User: What is the target?

Expert: It is the RNA 2',3'-cyclic phosphodiesterase of Calditerrivibrio nitroreducens, or possibly one domain of it. The site spans several strands and adjoining loops, mixing aromatic and basic side chains.

User: Here is the target sequence: MRSFIALDLKEDNKKSILNYVSGFRGILVGKFIPESQLHSTLFFFEDFKGNLNDLKAFFKEVAFSPFDLEITGFDYFSFKDNPTILFLKYKTQRLYDYYKHLKDFLDRYKISYDKKPFKEHITVCRIKKVDDLDLFRRRILSANETFFPVTITVPSISFYRSKLMSSGPVYEKLFSLGGV

And the starting minibinder, of 69 residues: MLSKEVEEAIRDLEIFVQGAQVADGYGDGFGLDALEKILRVFEENPDVELDEETKKAIEILREVLRKNQ

Co-folded model of the target and the binder:
């Protein structure tokens, strides 16, 4: 099963994020992440082979309290010198306790996941084209000085099924830490 | 001179690999029809010289398509 574990965001914070992102719509071409799909991925599974009942039981055992993220600004990733992903950086101490508990469970049960280094990020746009790279970089700096830092709340951490359909992915929340 | 179709497929493949930079998963920006189209363009143009990084990305694309049939 294609799936992931992610930080959920409060609805008001998702709306605020879309407001911060709005200044990029005139200067890049890409797929902006819709409000309903905004999240921060912790673990991704191309094919989750674990026992879902064991993972759900582990989720029920973990004491969860909502916690804060400090969003520090926009940044971007590139491939062959072309921007590919616009994202929000954040920092927090509380996340690392949950991340470590989840990682220890996955490793103990030998559940395979994407081993790329974890980065604290919220993807906001998958970039197809940037016409003016200098303008894009200046817009990042301007937005970072105007809007950030800002504190937002993580109400839950959820396990999602991701199904690739003909037109795009569809996400289904299966169970959560907190929020439910 | 590369055809417009091949140029678009190269750019879409670049976007596809952006999942390799973060733990967002390969192909989350695409539907299955779009992923199959990318692969078909490269299969229909076998004489296009590809670097090793691009060849690896095509193999990842094949595996994603196989797993999501």
């Amino acid at each position: 099963m294609r799936s992931f574990i992610a930080l959920d965001l409060k609805e008001d914070n998702k709306k605020s994020i879309l407001n911060y992102v709005s200044g990029f719509r005139g200067i890049l071409v890409g797929k902006f992440i819709p409000e309903s799909q905004l999240h921060s991925t912790l673990f991704f599974f191309e094919d989750f082979k674990g026992n879902l009942n064991d993972l759900k039981a582990f989720f029920k055992e973990v004491a969860f309290s909502p916690f804060d993220l400090e969003i520090t600004g926009f940044d971007y990733f590139s491939f062959k010198d072309n921007p590919t992903i616009l994202f929000l950086k954040y920092k927090t101490q509380r996340l690392y306790d949950y991340y470590k508990h989840l990682k220890d469970f996955l490793d103990r049960y030998k559940i395979s996941y994407d081993k790329k280094p974890f980065k604290e990020h919220i993807t906001v746009c998958r970039i197809k084209k940037v016409d003016d790279l200098d303008l894009f970089r200046r817009r990042i700096l301007s937005a970072n000085e105007t809007f950030f830092p800002v504190t937002i709340t993580v109400p839950s951490i959820s396990f999602y099924r991701s199904k690739l359909m003909s037109s795009g992915p569809v996400y289904e929340k299966l169970f959560s830490l907190g929020g439910v | 001179m590369l055809s417009k179709e091949v140029e678009e497929a190269i750019r879409d493949l670049e976007i596809f690999v952006q999942g390799a930079q973060v733990a967002d998963g390969y192909g989350d920006g695409f539907g299955l029809d779009a992923l199959e189209k990318i692969l078909r363009v490269f299969e229909e143009n076998p004489d296009v010289e590809l670097d090793e990084e691009t060849k690896k990305a095509i193999e990842i694309l094949r595996e994603v398509l196989r797993k999501n049939q």

How are mutations in the binder judged?

Expert: Each design is compared with the baseline, the best one so far. All structures and outcomes here are computed, not measured.

User: Loop residue D28 only grazes target R126 and Y171, among others. Should I worry that D28N wrecks binding?

Expert: No, predicted binding is about the same. N28 hydrogen-bonds to target Y171 and, through its backbone, R126, but these bring no clear gain. The baseline stays.

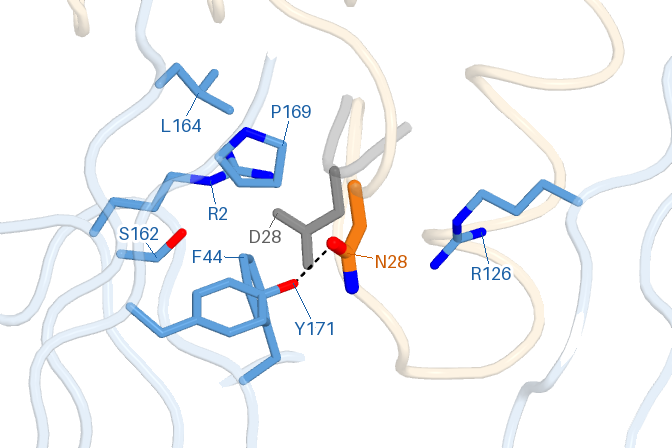
D28N, with the old side chain gray, the new one orange and target residues, including R126 and Y171, blue. Each close-up shows one of several predicted models, with close polar atoms joined by dashes; the description keeps to bonds found in a majority of the models.

User: In helix 1, R11 hydrogen-bonds to the backbone of target P83, I127 and K128. Loop residue D24 bonds to target T41 and T123 and forms a salt bridge with R126. What's the verdict on R11Q+D24A?

Expert: Unfavorable: weaker predicted binding, with no reliable pose. Both mutations shorten polar anchors, so either could be responsible.

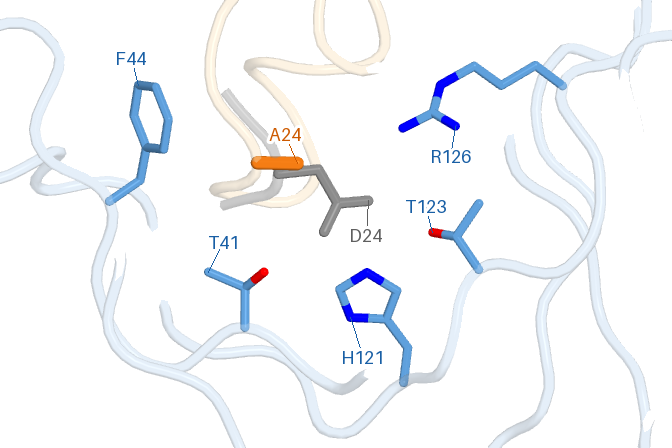
D24A with target T41, H121, T123 and R126.

User: Which way does binding move with D28T, at that lightly engaged aspartate?

Expert: Downward, in the prediction, and the binder cannot be placed confidently. Since asparagine is tolerated, losing the charge is an unlikely cause. Threonine's branching near the backbone may suit this loop poorly.

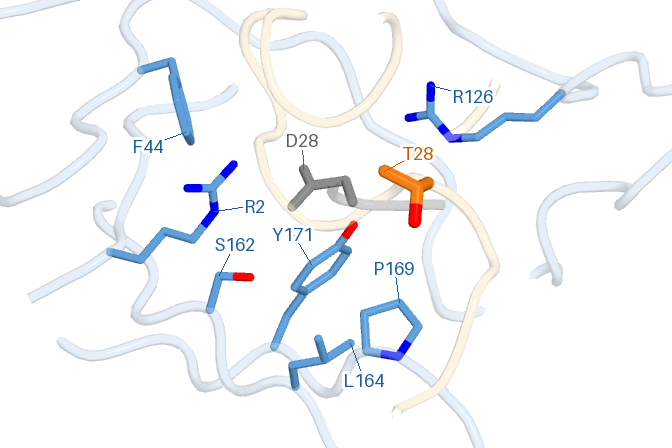
D28T with target R2, R126 and Y171.

User: Is binding worse or better with D24N, at the aspartate linking target T41, T123 and R126?

Expert: Neither; it is predicted to be about unchanged. N24 loses the salt bridge but hydrogen-bonds to target H39 and T41 and rests against F4 and F44. A neutral polar group apparently serves as well, and D24 stays.

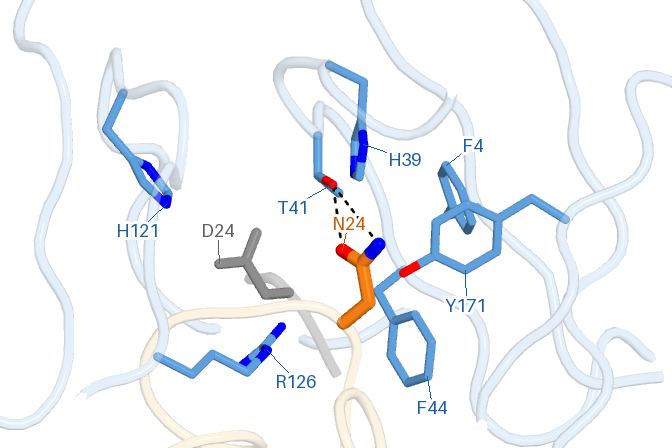
D24N with target F4, H39, T41 and F44.

User: R11 holds the target backbone, and loop residue Y26 makes a backbone hydrogen bond to target R2. Does R11K+Y26I lose or gain affinity?

Expert: It loses predicted affinity and has no dependable pose. Lysine keeps the charge but may not bridge several carbonyls as arginine can, while isoleucine could distort the loop. The effects cannot be separated.

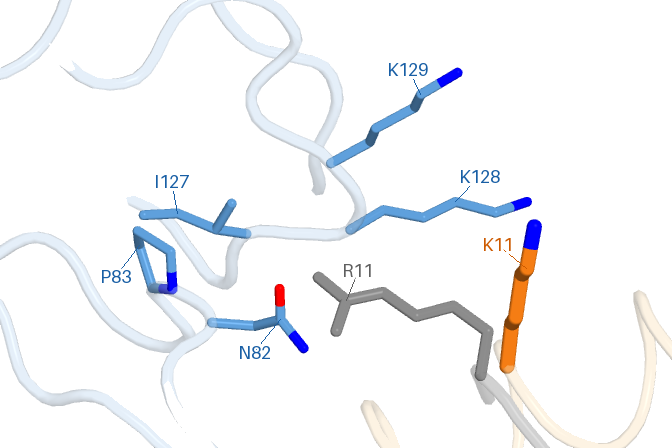
R11K with target P83, I127 and K128.

User: G25 in the loop brushes target R2 and F44, and V64 in helix 3 brushes R2, E46 and L164. Could G25Y+V64Q spoil things?

Expert: Yes, binding is predicted to worsen, with no convincing placement. Such faint contacts explain little. Tyrosine might crowd the loop, or glutamine might disturb the helix packing.

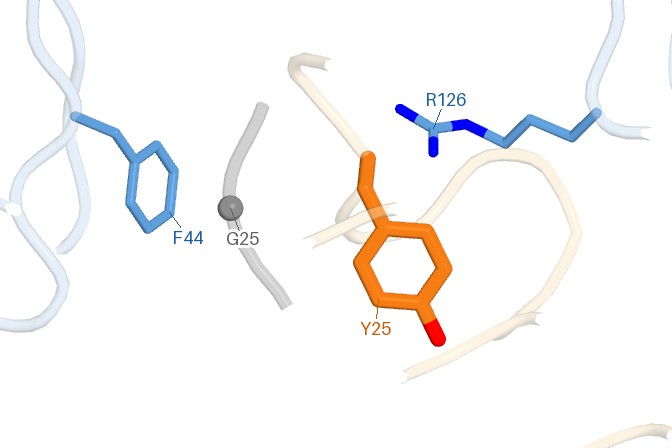
G25Y, laid onto the baseline pose, with target F44 and R126.

User: Y26 bonds to target R2, and D28 lies loosely near R126. What's the verdict on Y26R+D28Y?

Expert: Unfavorable: modelled binding weakens and the pose is uncertain. Adding positive charge near target arginines could be costly, but neither mutation is isolated.

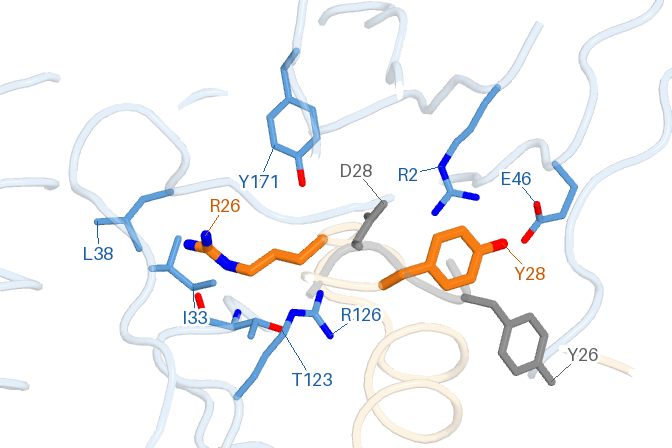
Y26R+D28Y, laid onto the baseline pose, with target R2, I33, E46 and R126.

User: V22 in helix 1 rests on target F77 and H121. Where does binding go with V22G?

Expert: It stays roughly flat in the prediction. G22 makes a backbone hydrogen bond to target H121, and binder A23 and D28 gain packing, perhaps offsetting the missing side chain. V22 is kept.

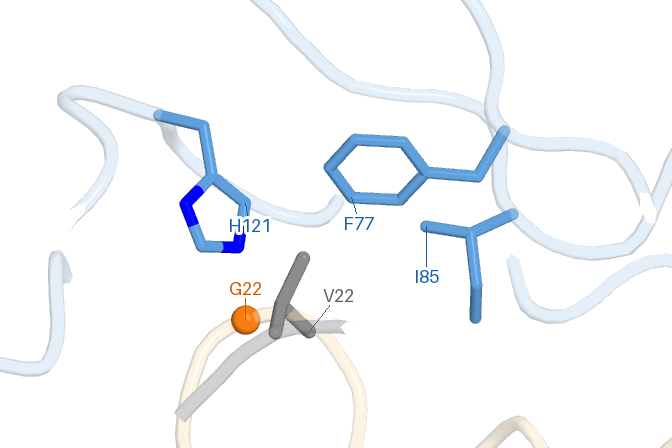
V22G with target F77, I85 and H121.

User: L32 in helix 2 lies against target L164 and M165, pairing backbones with M165. N68 in helix 3 also touches L164. Is L32F+N68L worse or better?

Expert: Worse, by prediction, and no trustworthy pose emerges. The patch is hydrophobic, but the ring may fit it badly, or L68 may be at fault.

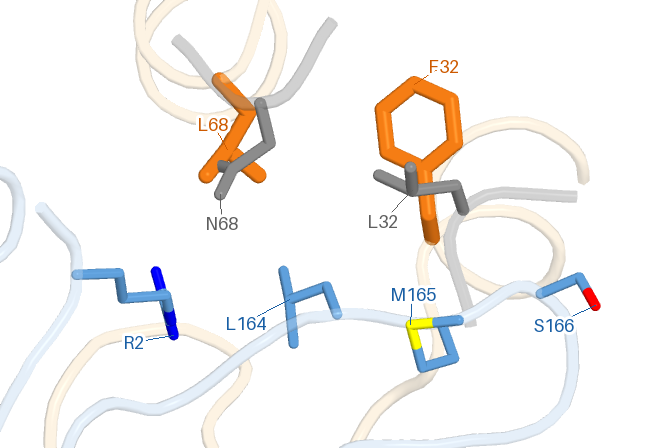
L32F+N68L with target L164, M165 and S166.

User: Q18 in helix 1 contacts target T84 and I85. Does Q18E lose or gain affinity?

Expert: Neither, going by the model. E18 sits against target F79 and T84. It is similar in size and its charge finds no partner, which may explain the indifference.

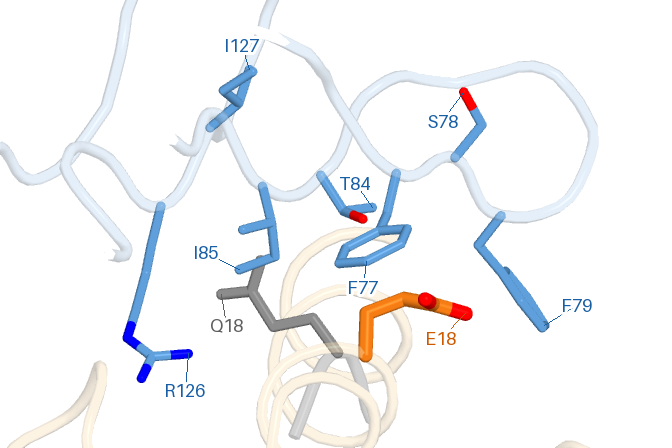
Q18E with target F79, T84 and I85.

User: Loop residue A23 hardly reaches target T41 and F44. Should A23S worry me?

Expert: No, it is expected to leave binding much as it is. Serine also only skims the surface, and its hydroxyl makes no bond to the target. The starting design remains the baseline.

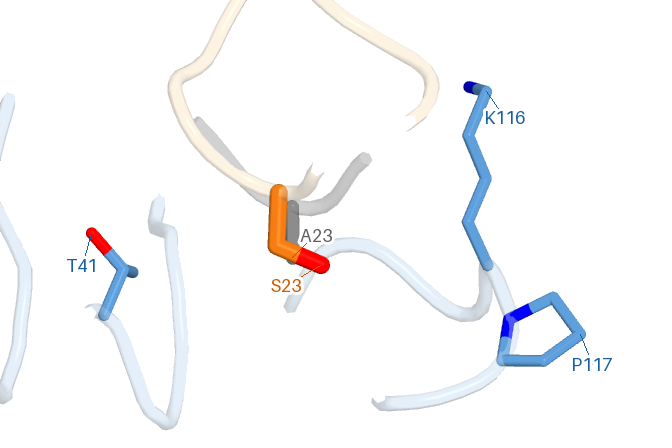
A23S with target T41, K116 and P117.

User: Q21 in helix 1 grazes target F79 and K116, and D28 is still loosely engaged. What's the verdict on Q21E+D28W?

Expert: Favorable: stronger predicted binding, so both enter the baseline. E21 forms a salt bridge with target K116. W28 packs against target I33, H39 and T123 and hydrogen-bonds to Y171, while binder D24 loses its bridge to R126. Charge pairing and filling a hollow could each contribute.

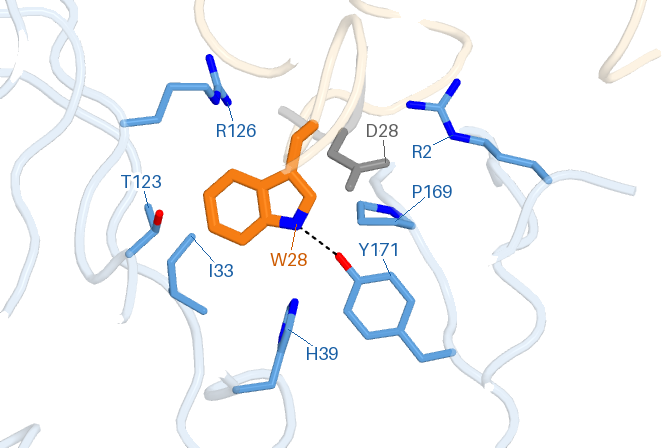
D28W with target I33, H39, T123 and Y171.

User: A23 now sits lightly by target T41, F44 and D114. Which way does A23G move binding?

Expert: Upward, in the prediction, and it is carried forward. Glycine adds no contact itself, but binder E21 gains a backbone hydrogen bond to target K119, Y26 gains one to E46, and V22 reaches I85. Glycine's flexibility probably lets its neighbors settle.

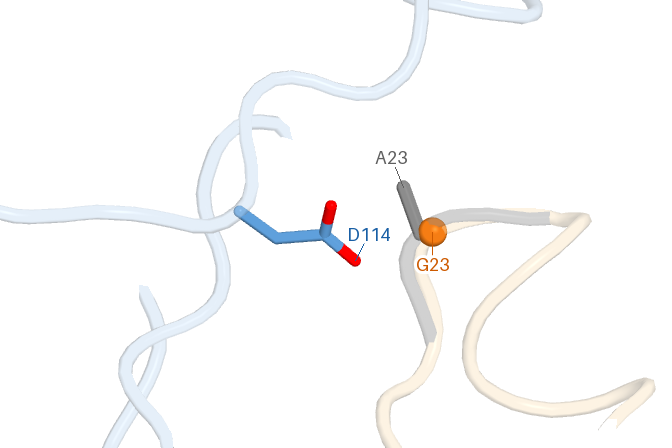
A23G with target D114.

User: Y26 now makes backbone bonds to target R2 and E46 and leans on E46. Is Y26N worse or better?

Expert: Far worse, as modelled, with no credible pose, so Y26 stays. Asparagine could make the same backbone bonds, which suggests the ring matters through packing or by shaping the loop. That fits the earlier losses involving isoleucine and arginine here.

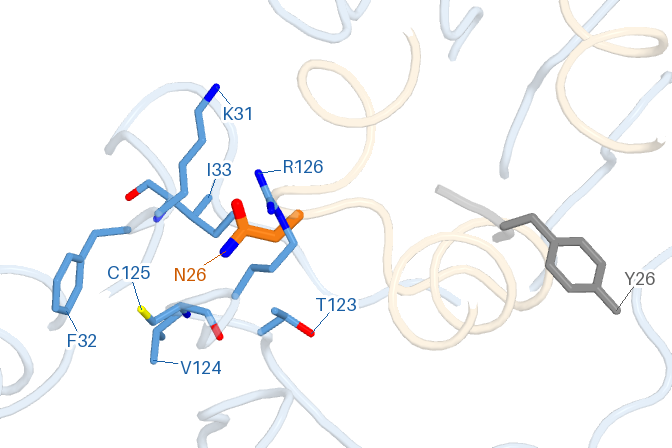
Y26N, laid onto the baseline pose, with target K31, I33, T123 and R126.

User: In this baseline W28 packs against target I33, T123 and R126. Does W28F lose or gain affinity?

Expert: It gains predicted affinity and becomes the baseline. F28 nestles against target I33, H39 and T123, and its backbone bonds to R126. The smaller ring may fit the hollow more comfortably.

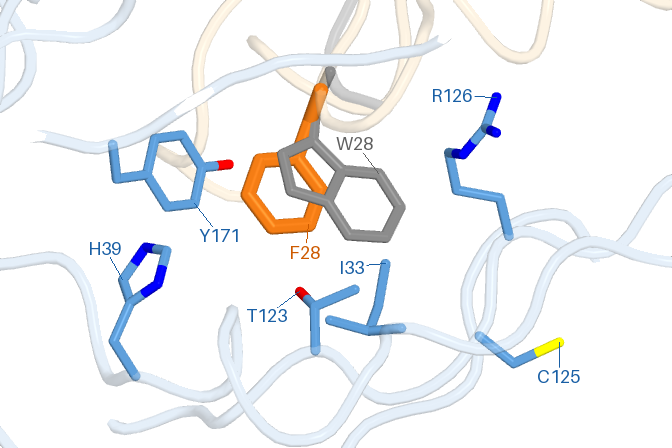
W28F with target I33, H39, T123 and R126.

User: R11 bonds to the backbone of target P83 and K128, and loop residue G31 skims target M165 to G168. Might R11F+G31Y wreck binding?

Expert: Yes, it is predicted to worsen greatly. F11 packs against target F79, N82, T84 and K128, and Y31 against S167 and G168. But the arginine's hydrogen bonds vanish, as do the backbone bonds from binder L32 and D33 to target S166. The added packing seems poor compensation, though the blame cannot be divided.

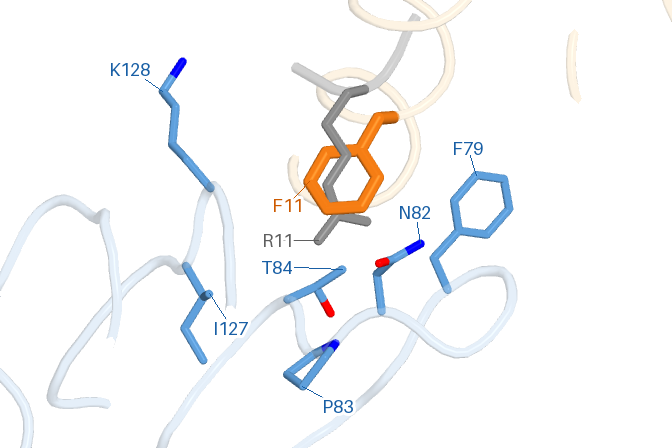
R11F with target F79, N82, T84 and K128.

User: In helix 1, E14 rests on target F79, and I15 on R126 and K128. What's the verdict on E14Q+I15L?

Expert: Favorable: stronger predicted binding, and both are kept. Q14 still touches target F79, while L15 extends its packing to T84 and I127. Leucine's shape may fit better, though removing the neighboring charge could also help.

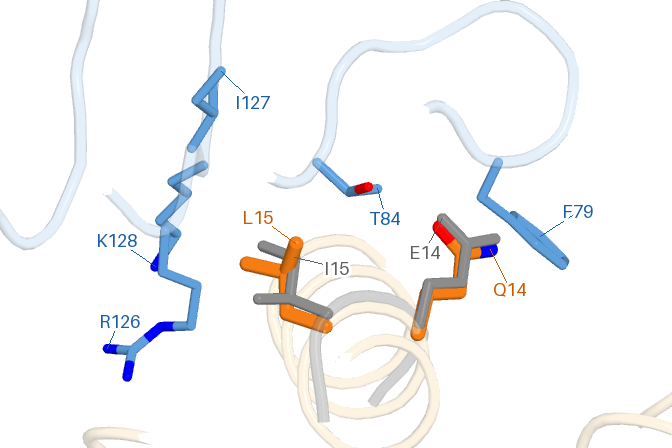
E14Q+I15L with target F79, T84, R126, I127 and K128.

User: Which design is best overall?

Expert: That one, carrying E14Q+I15L+Q21E+A23G+D28F. It has a confidently modelled interface and is predicted to bind far better than the start.

Its sequence is: MLSKEVEEAIRDLQLFVQGAEVGDGYGFGFGLDALEKILRVFEENPDVELDEETKKAIEILREVLRKNQ

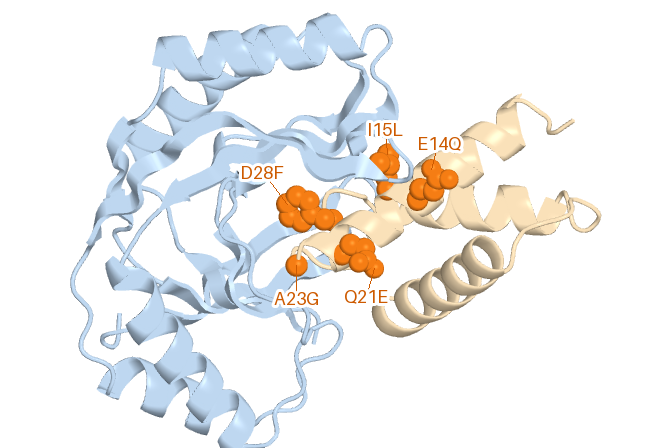
The final complex, with the target pale blue, the binder pale orange and side chains that differ from the start as orange spheres.

User: So what does this target want from a binder?

Expert: In helix 1, the predictions favor R11 reaching the target backbone, D12 pairing with target K128, and L15 beside target I127. Q14 and E21 belong to the best design too, though each arrives with another mutation.

In the loop, they favor glycine at 23, aspartate or asparagine at 24 facing target T41, tyrosine at 26, and phenylalanine at 28 against target I33, H39 and T123. In helix 2, L32 covers target L164 and M165, and it joins D33 in backbone bonds to target S166.

Avoid asparagine at 26 and threonine at 28. Be wary of replacing R11 or enlarging G25, G31 or L32, although those predicted losses all come from paired mutations.